# Substitutions in an antibody Fv against a DUF1330 protein

The target was a DUF1330 domain-containing protein from Gammaproteobacteria.

Target sequence: MKALMIIQASITDLEKFKAYSAKAPSVVQQFGGKYVCIRTESEQLEGDNDSRKIVISEWPSMDAARKFWHSHEYQEIKKLRKDAATINVYLVEKN

Starting Fv, numbered sequentially along each chain: VH: QVQLQQSGPELVKPGASVKMSCKASGYTFPLYFMGWVKQRTGQGLEWIGEIFPLFDLVYYNEKFKDKATLTADKSSNTAYMQLSSLTSEDSAVYFCARLELDLEIAMEYWGQGTTVTVSS VL: DIELTQSPASLSASVGETVTITCRASGNINGKLAWYQQKQGKSPQLLVYKASNLADGVPSRFSGSGSGTQYSLKINSLQPEDFGSYYCQHDDVTSPLTFGGGTKLEIK

The predicted pose of the binder on its target:
Amino acid sequence: MKALMIIQASITDLEKFKAYSAKAPSVVQQFGGKYVCIRTESEQLEGDNDSRKIVISEWPSMDAARKFWHSHEYQEIKKLRKDAATINVYLVEKN
Amino acid sequence: QVQLQQSGPELVKPGASVKMSCKASGYTFPLYFMGWVKQRTGQGLEWIGEIFPLFDLVYYNEKFKDKATLTADKSSNTAYMQLSSLTSEDSAVYFCARLELDLEIAMEYWGQGTTVTVSS
Amino acid sequence: DIELTQSPASLSASVGETVTITCRASGNINGKLAWYQQKQGKSPQLLVYKASNLADGVPSRFSGSGSGTQYSLKINSLQPEDFGSYYCQHDDVTSPLTFGGGTKLEIK
């Protein structure tokens, strides 16, 4: 069962987040993830104005996504974005 | 094969704005930084800024932050640069180039350049 | 911010000669330096990345070297197609992308 990792982010420190952005795609790929829905922008249909960006990655399993998330490699680059964004990350199993 | 195709030359008046494009093909556009570089006639290269389309992140050289606006359209694989409040100092060739992070940040692929001429 | 100082600003040489162009960084850049060739009216072309690695298709008469703050591009046995402008460039995720001022290589 594939999994989706869903990120909602608003960047508050561009310099710090650039360092993270430069490394994150390669670590995602290293652990078997791929970005999906990347050719379109999210559209807010209801609710209070929310300008956060939505980024989705697909993973071969929930366990693969968790392995990525808890990996030494990802946890090191995650430090680069500390205090650089308001971010929510969700992991959900895809049928 | 990676290709960056830029829009054609622009002849514009002082005080106007211009928007140029850089259409990418041959790779997954949102996953790479796209940089923009200015070159005045007979002068060197100046970095304007770069955009990372996946997160819609834009980084400007401080010199250009009030002059240039970088955007991207992920559905059409196209990066855009708008220059505002044009003066003769903005007359130049403008290049787009993809940043190669695995080469510890070099630019292997360049557009052909867009010439902007600001004249009264 | 890192500044790159290229020298010489211009250079005249004959076909068959060997020339060296230098790029000095205002601080240690740990080999994160690229070199470009630009022929008149054309886009820059990558020659060297990470100080010493030749880009695909670049003739072996080109070589890059250096470490710390001092870097060089050497062109052995100049050919007619080698005349043009050369730029060094540095970027990493902690500093702005910067170019050297350029070196114009002219036929003598």
């Amino acid at each position: 069962m594939k999994a989706l990792m869903i990120i909602q982010a608003s960047i508050t420190d561009l310099e710090k987040f650039k360092a993270y952005s430069a490394k994150a795609p390669s670590v995602v790929q290293q652990f078997g993830g791929k970005y999906v829905c990347i050719r379109t922008e999210s559209e807010q249909l209801e609710g209070d104005n929310d300008s956060r960006k939505i980024v989705i990655s697909e993973w071969p399993s929930m366990d693969a996504a968790r392995k990525f998330w808890h990996s030494h490699e990802y946890q090191e680059i995650k430090k680069l974005r500390k205090d650089a964004a308001t971010i929510n990350v969700y992991l959900v199993e895809k049928n | 094969q990676v290709q960056l195709q830029q829009s054609g030359p622009e002849l514009v008046k002082p005080g106007a704005s211009v928007k140029m494009s850089c259409k990418a093909s041959g790779y997954t556009f949102p996953l790479y930084f796209m940089g923009w570089v200015k070159q005045r006639t007979g002068q060197g290269l100046e970095w304007i800024g770069e955009i990372f389309p996946l997160f819609d992140l834009v980084y400007y050289n401080e010199k250009f932050k009030d002059k240039a606006t970088l955007t991207a359209d992920k559905s059409s694989n196209t990066a855009y640069m708008q220059l505002s409040s044009l003066t003769s100092e903005d007359s130049a060739v403008y290049f787009c180039a993809r940043l190669e992070l695995d080469l510890e940040i070099a630019m292997e692929y360049w557009g052909q350049g867009t010439t902007v001429t600001v004249s009264s | 911010d890192i500044e790159l100082t290229q020298s010489p600003a211009s250079l005249s040489a004959s076909v068959g000669e060997t020339v060296t162009i230098t790029c000095r960084a205002s601080g240690n850049i740990n080999g994160k330096l690229a070199w470009y060739q630009q022929k008149q009216g054309k886009s820059p072309q990558l020659l060297v990345y990470k100080a010493s690695n030749l880009a695909d298709g670049v003739p072996s008469r080109f070589s890059g070297s250096g470490s710390g703050t001092q870097y060089s591009l050497k062109i052995n046995s100049l050919q007619p197609e080698d005349f043009g402008s050369y730029y060094c460039q540095h970027d990493d995720v902690t500093s702005p992308l910067t170019f050297g001022g350029g070196t114009k290589l002219e036929i003598k």

All structures and binding outcomes here were computed predictions, and none was checked by experiment.

## Heavy CDR2 and light CDR3

Judged against the reference (the best design so far, initially the starting Fv), heavy L54F conferred greatly diminished predicted binding. Heavy Leu54, in CDR2, had packed against target Tyr35 and Ile38 in a loop and Val55 on a strand. The phenylalanine mutant could not be docked with confidence, suggesting that a rigid ring fitted this hydrophobic site poorly.

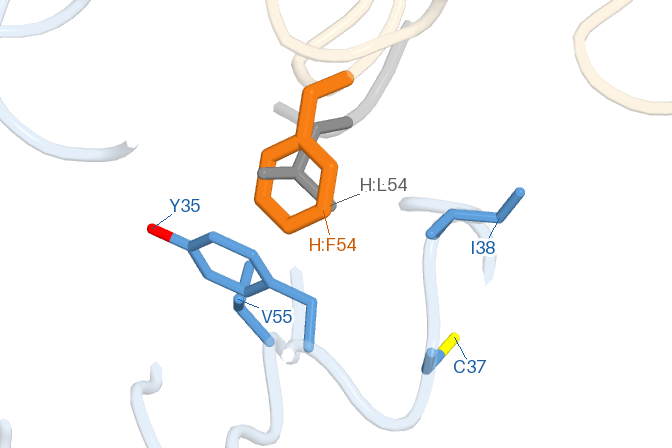
Heavy L54F beside target Tyr35, Ile38 and Val55, with the old side chain gray, the new one orange and target residues blue. The close-ups each come from a single predicted structure, whose polar contacts are dashed; the description keeps to bonds found in a majority of the models.

Light D91A matched the reference in the predictions. Light Asp91, in CDR3, had only grazed target Lys18, and alanine made no lasting contact. So marginal an interaction apparently cost little to remove, and the reference was kept.

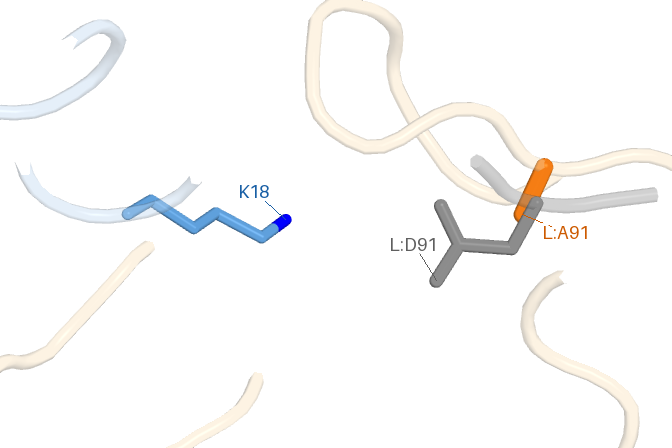
Light D91A near target Lys18.

The heavy L54W mutant's predicted affinity decreased sharply. Leucine's packing with target Tyr35, Ile38 and Val55 gave way to an uncertain binding mode. Tryptophan is larger still than phenylalanine, so the two mutants together suggested a site sensitive to side-chain shape.

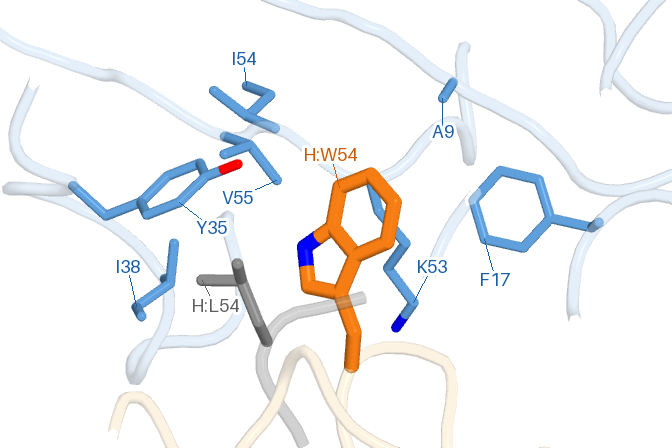
Heavy L54W among target residues including Phe17, Tyr35, Ile38 and Val55.

With heavy F52M in place, modelled binding was about the same as for the reference. Heavy Phe52 had rested on Ser21 in the target's helix. Methionine reached Pro25 instead, while heavy Phe55 picked up the Ser21 contact. This reshuffling may have compensated for the missing ring, but the substitution was not carried forward.

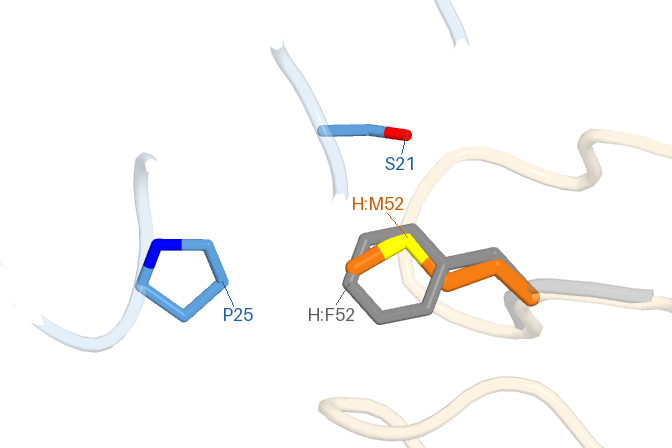
Heavy F52M with target Ser21 and Pro25.

Compared with the reference, heavy F55E conferred much poorer predicted binding. Heavy Phe55 had lain against target Phe17 and Val55, spanning helix and strand, whereas the mutant had no reliable placement. Glutamate probably both forfeited that packing and brought a charge onto a nonpolar surface.

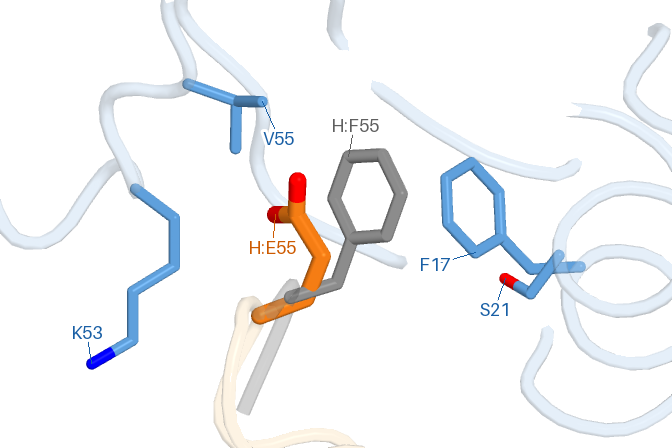
Heavy F55E, laid onto the earlier design's pose, with target Phe17, Ser21, Lys53 and Val55.

## Heavy CDR3, light CDR1 and heavy CDR2

The pair heavy E108L/light N30D outperformed the reference in the predictions and became the new reference. Neither heavy 108, in CDR3, nor light 30, in CDR1, touched the target consistently before or after. Elsewhere, heavy Tyr59 gained a hydrogen bond to target Glu15, and heavy Leu54 lost contact with target Tyr35. These shifts did not clearly explain the gain, and neither substitution could be credited alone.

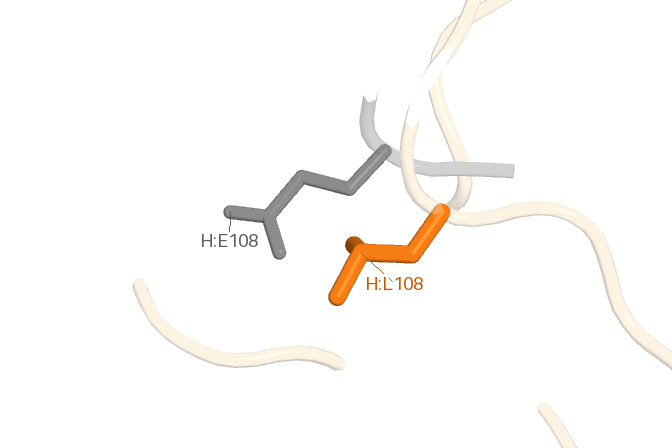
Heavy E108L, with no target residue close enough to be drawn.

The heavy D56N mutant's computed affinity fell steeply. Heavy Asp56, in CDR2, had formed a salt bridge with target Lys53 in the starting design, although it only brushed that residue in the current reference. With asparagine, no dependable complex emerged. The two side chains are similar in size, so the negative charge probably mattered, even if such light contact did not explain so large a loss.

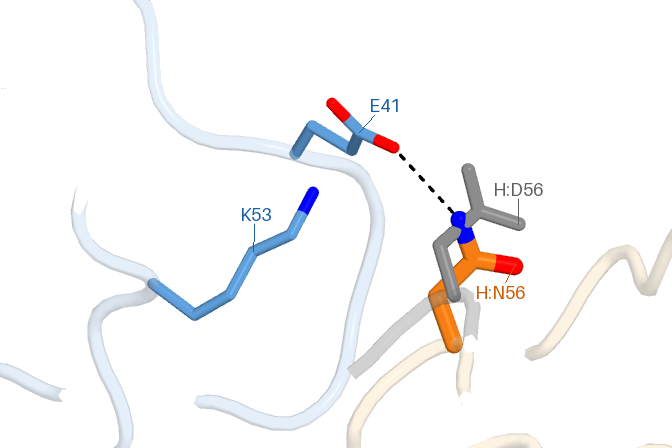
Heavy D56N near target Glu41 and Lys53.

With heavy L101T in place, predicted binding was far stronger than for the reference. Heavy Leu101, in CDR3, had simply packed against target Ala22. Threonine kept that packing and added a hydrogen bond to the Ala22 backbone, plausibly because its short side chain held a hydroxyl close to the helix. Heavy Phe33 also reached Ala22, and heavy Leu54 regained target Tyr35, while the bond from heavy Tyr59 to target Glu15 disappeared. This mutant became the reference.

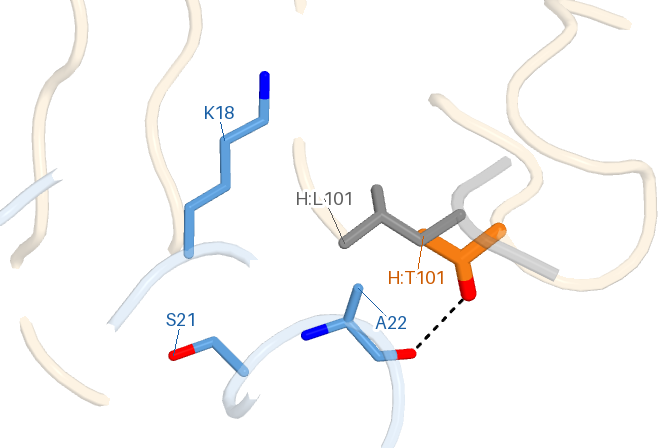
Heavy L101T with target Lys18, Ser21 and Ala22.

## Heavy CDR1 and CDR2

Relative to the reference, heavy L31F/F33Y conferred greatly reduced predicted binding. At heavy 31 in CDR1, phenylalanine kept leucine's contact with target Tyr35 and added Pro25. Heavy Phe33 had packed on target Lys18, Ser21 and Ala22; tyrosine retained Lys18 and hydrogen-bonded to Ser21, but gave up the packing on Ser21 and Ala22. Heavy Leu54 also lost target Val55. The added bulk may have disturbed the neighbouring fit, though the two substitutions were not tested separately.

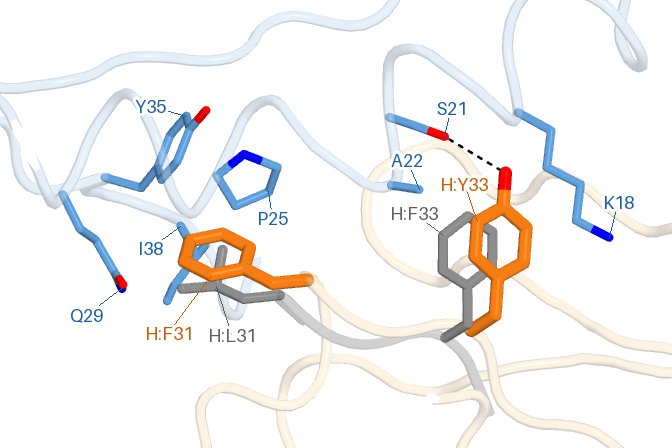
Heavy L31F/F33Y with target residues including Lys18, Ser21, Ala22, Pro25 and Tyr35.

Heavy L31H/F55L underperformed the reference by a wide margin in the predictions. Heavy Leu31 had contacted target Tyr35, and heavy Phe55 had covered target Phe17 and Val55, but the mutant's position on the target was unresolved. Histidine is more polar than leucine, and leucine offers less surface than phenylalanine. Either change, or both, could have weakened the hydrophobic packing.

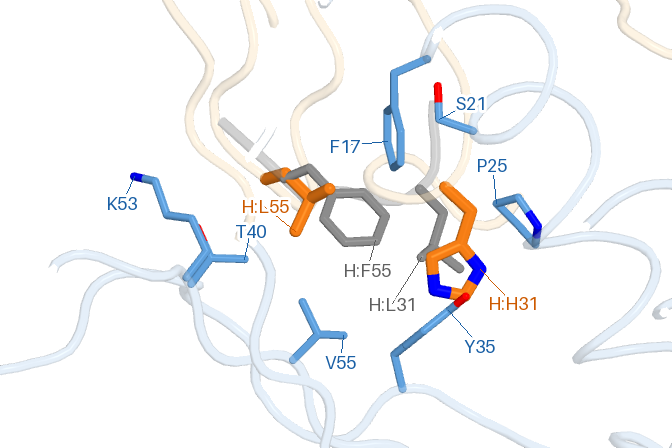
Heavy L31H/F55L with target residues including Phe17, Pro25, Tyr35 and Val55.

The heavy L54I mutant's predicted affinity dropped substantially. Isoleucine preserved contact with target Ile38 and Val55 but missed Tyr35, and the backbone hydrogen bond between heavy framework Ser75 and target Arg39 was lost. Isoleucine has the same size as leucine but branches nearer the backbone. Taken with the aromatic mutants, this suggested that the site needed leucine's particular shape as well as its hydrophobicity.

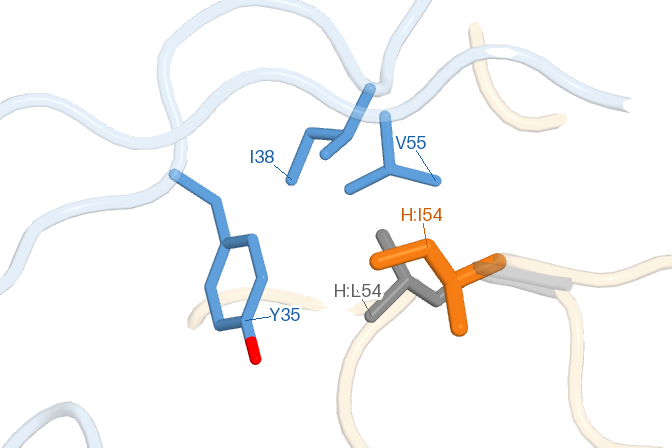
Heavy L54I with target Tyr35, Ile38 and Val55.

## The heavy and light CDR3 loops

With heavy I105F in place, modelled binding was stronger than for the reference. Heavy Ile105 had made no persistent contact, whereas phenylalanine packed against target Lys18 and Ala22. The longer, flat side chain presumably bridged a gap to the helix, where lysine's aliphatic stem and alanine's methyl group offered nonpolar surface. This mutant was adopted as the reference.

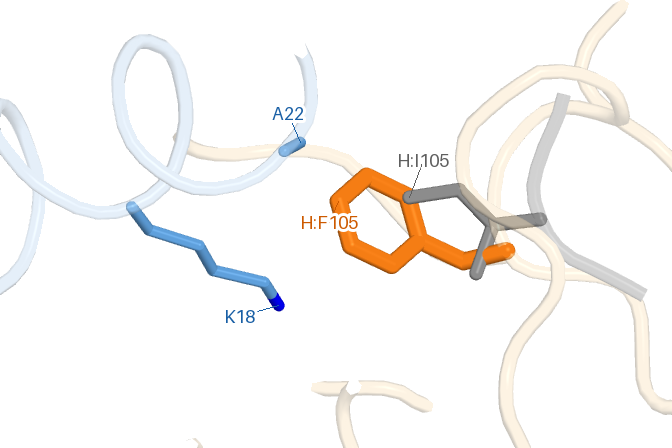
Heavy I105F with target Lys18 and Ala22.

Judged against the reference, heavy T101P/light L97W conferred much weaker predicted binding. Proline lost heavy Thr101's hydrogen bond to target Ala22 and scarcely touched that residue. In light CDR3, Leu97 had made no regular contact, and tryptophan only skimmed target Lys18. The missing hydroxyl was a plausible cause, but proline's rigidity or tryptophan's bulk could also have contributed.

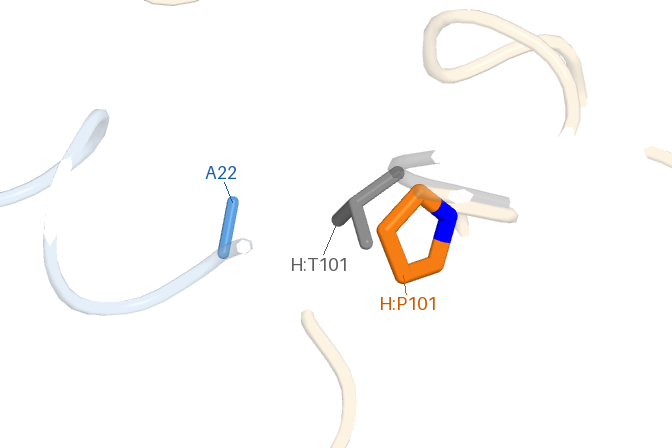
Heavy T101P beside target Ala22.

Light D91A, made this time in the current reference, matched it in predicted binding and was not retained. Light Asp91 now formed a salt bridge with target Lys18, while alanine had no stable contact. The bridge therefore seemed dispensable, perhaps because other binder residues also engaged that lysine.

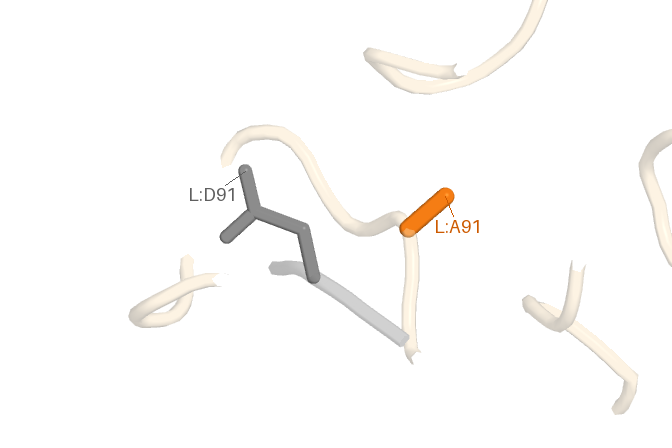
Light D91A, with the old binder laid onto the new pose and no target residue close enough to be drawn.

The heavy T101F mutant's computed affinity decreased greatly. Phenylalanine packed on target Ala22 and extended to Lys23, but it could not make threonine's hydrogen bond to the Ala22 backbone. The extra nonpolar contact was evidently a poor exchange, and the reference stood.

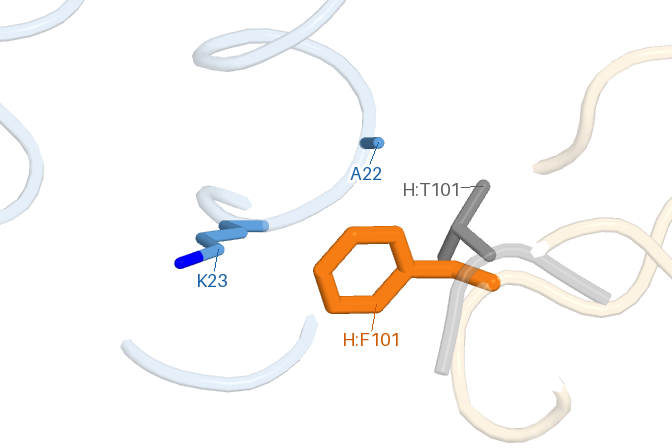
Heavy T101F with target Ala22 and Lys23.

With heavy T101I in place, predicted binding was far weaker than for the reference. Isoleucine shares threonine's branching and still packed on target Ala22, yet the backbone hydrogen bond was gone. Leucine and phenylalanine had also lacked that bond, making the hydroxyl the likeliest source of threonine's advantage.

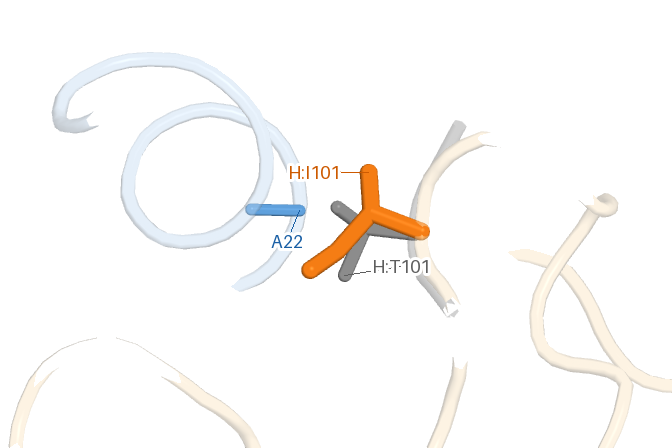
Heavy T101I beside target Ala22.

## The interface as a whole

The best design carried heavy L101T/I105F/E108L and light N30D. Its interface was modelled with confidence, and its predicted binding was far better than that of the starting Fv.

Final Fv: VH: QVQLQQSGPELVKPGASVKMSCKASGYTFPLYFMGWVKQRTGQGLEWIGEIFPLFDLVYYNEKFKDKATLTADKSSNTAYMQLSSLTSEDSAVYFCARLETDLEFAMLYWGQGTTVTVSS VL: DIELTQSPASLSASVGETVTITCRASGNIDGKLAWYQQKQGKSPQLLVYKASNLADGVPSRFSGSGSGTQYSLKINSLQPEDFGSYYCQHDDVTSPLTFGGGTKLEIK

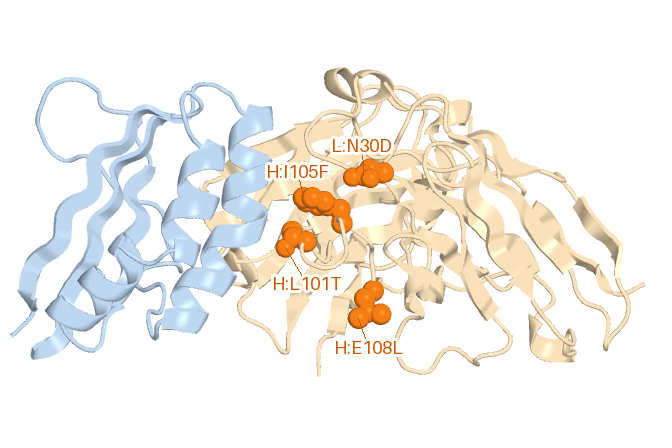
The whole final complex, with the target pale blue, the binder pale orange and side chains that differ from the start as orange spheres.

Along the target's helix, the predictions favored a small hydroxyl-bearing residue at heavy 101 to bond with the Ala22 backbone, and an aromatic ring at heavy 105 over Lys18 and Ala22. Heavy Phe33 packed on the same stretch, and heavy Glu50 paired with target Lys18. Heavy 52 tolerated methionine, and light 91 did not need its charge.

Across the adjoining surface, they favored leucine at heavy 54 against target Tyr35, Ile38 and Val55, phenylalanine at heavy 55 against target Phe17 and Val55, and aspartate at heavy 56 near target Lys53. Heavy Leu57 and Tyr59 extended the contact to target Leu14, while heavy framework Lys74 and Ser75 held target Glu41 and Arg39, although none of those binder positions was varied.

The predictions argued against aromatic rings or isoleucine at heavy 54, glutamate at heavy 55, loss of charge at heavy 56 and purely nonpolar residues at heavy 101. They also disfavored the paired substitutions involving heavy 31 and 33. Added bulk was favored where it reached the target from a position that had made no steady contact, as at heavy 105, but not at the already engaged positions where it was tried.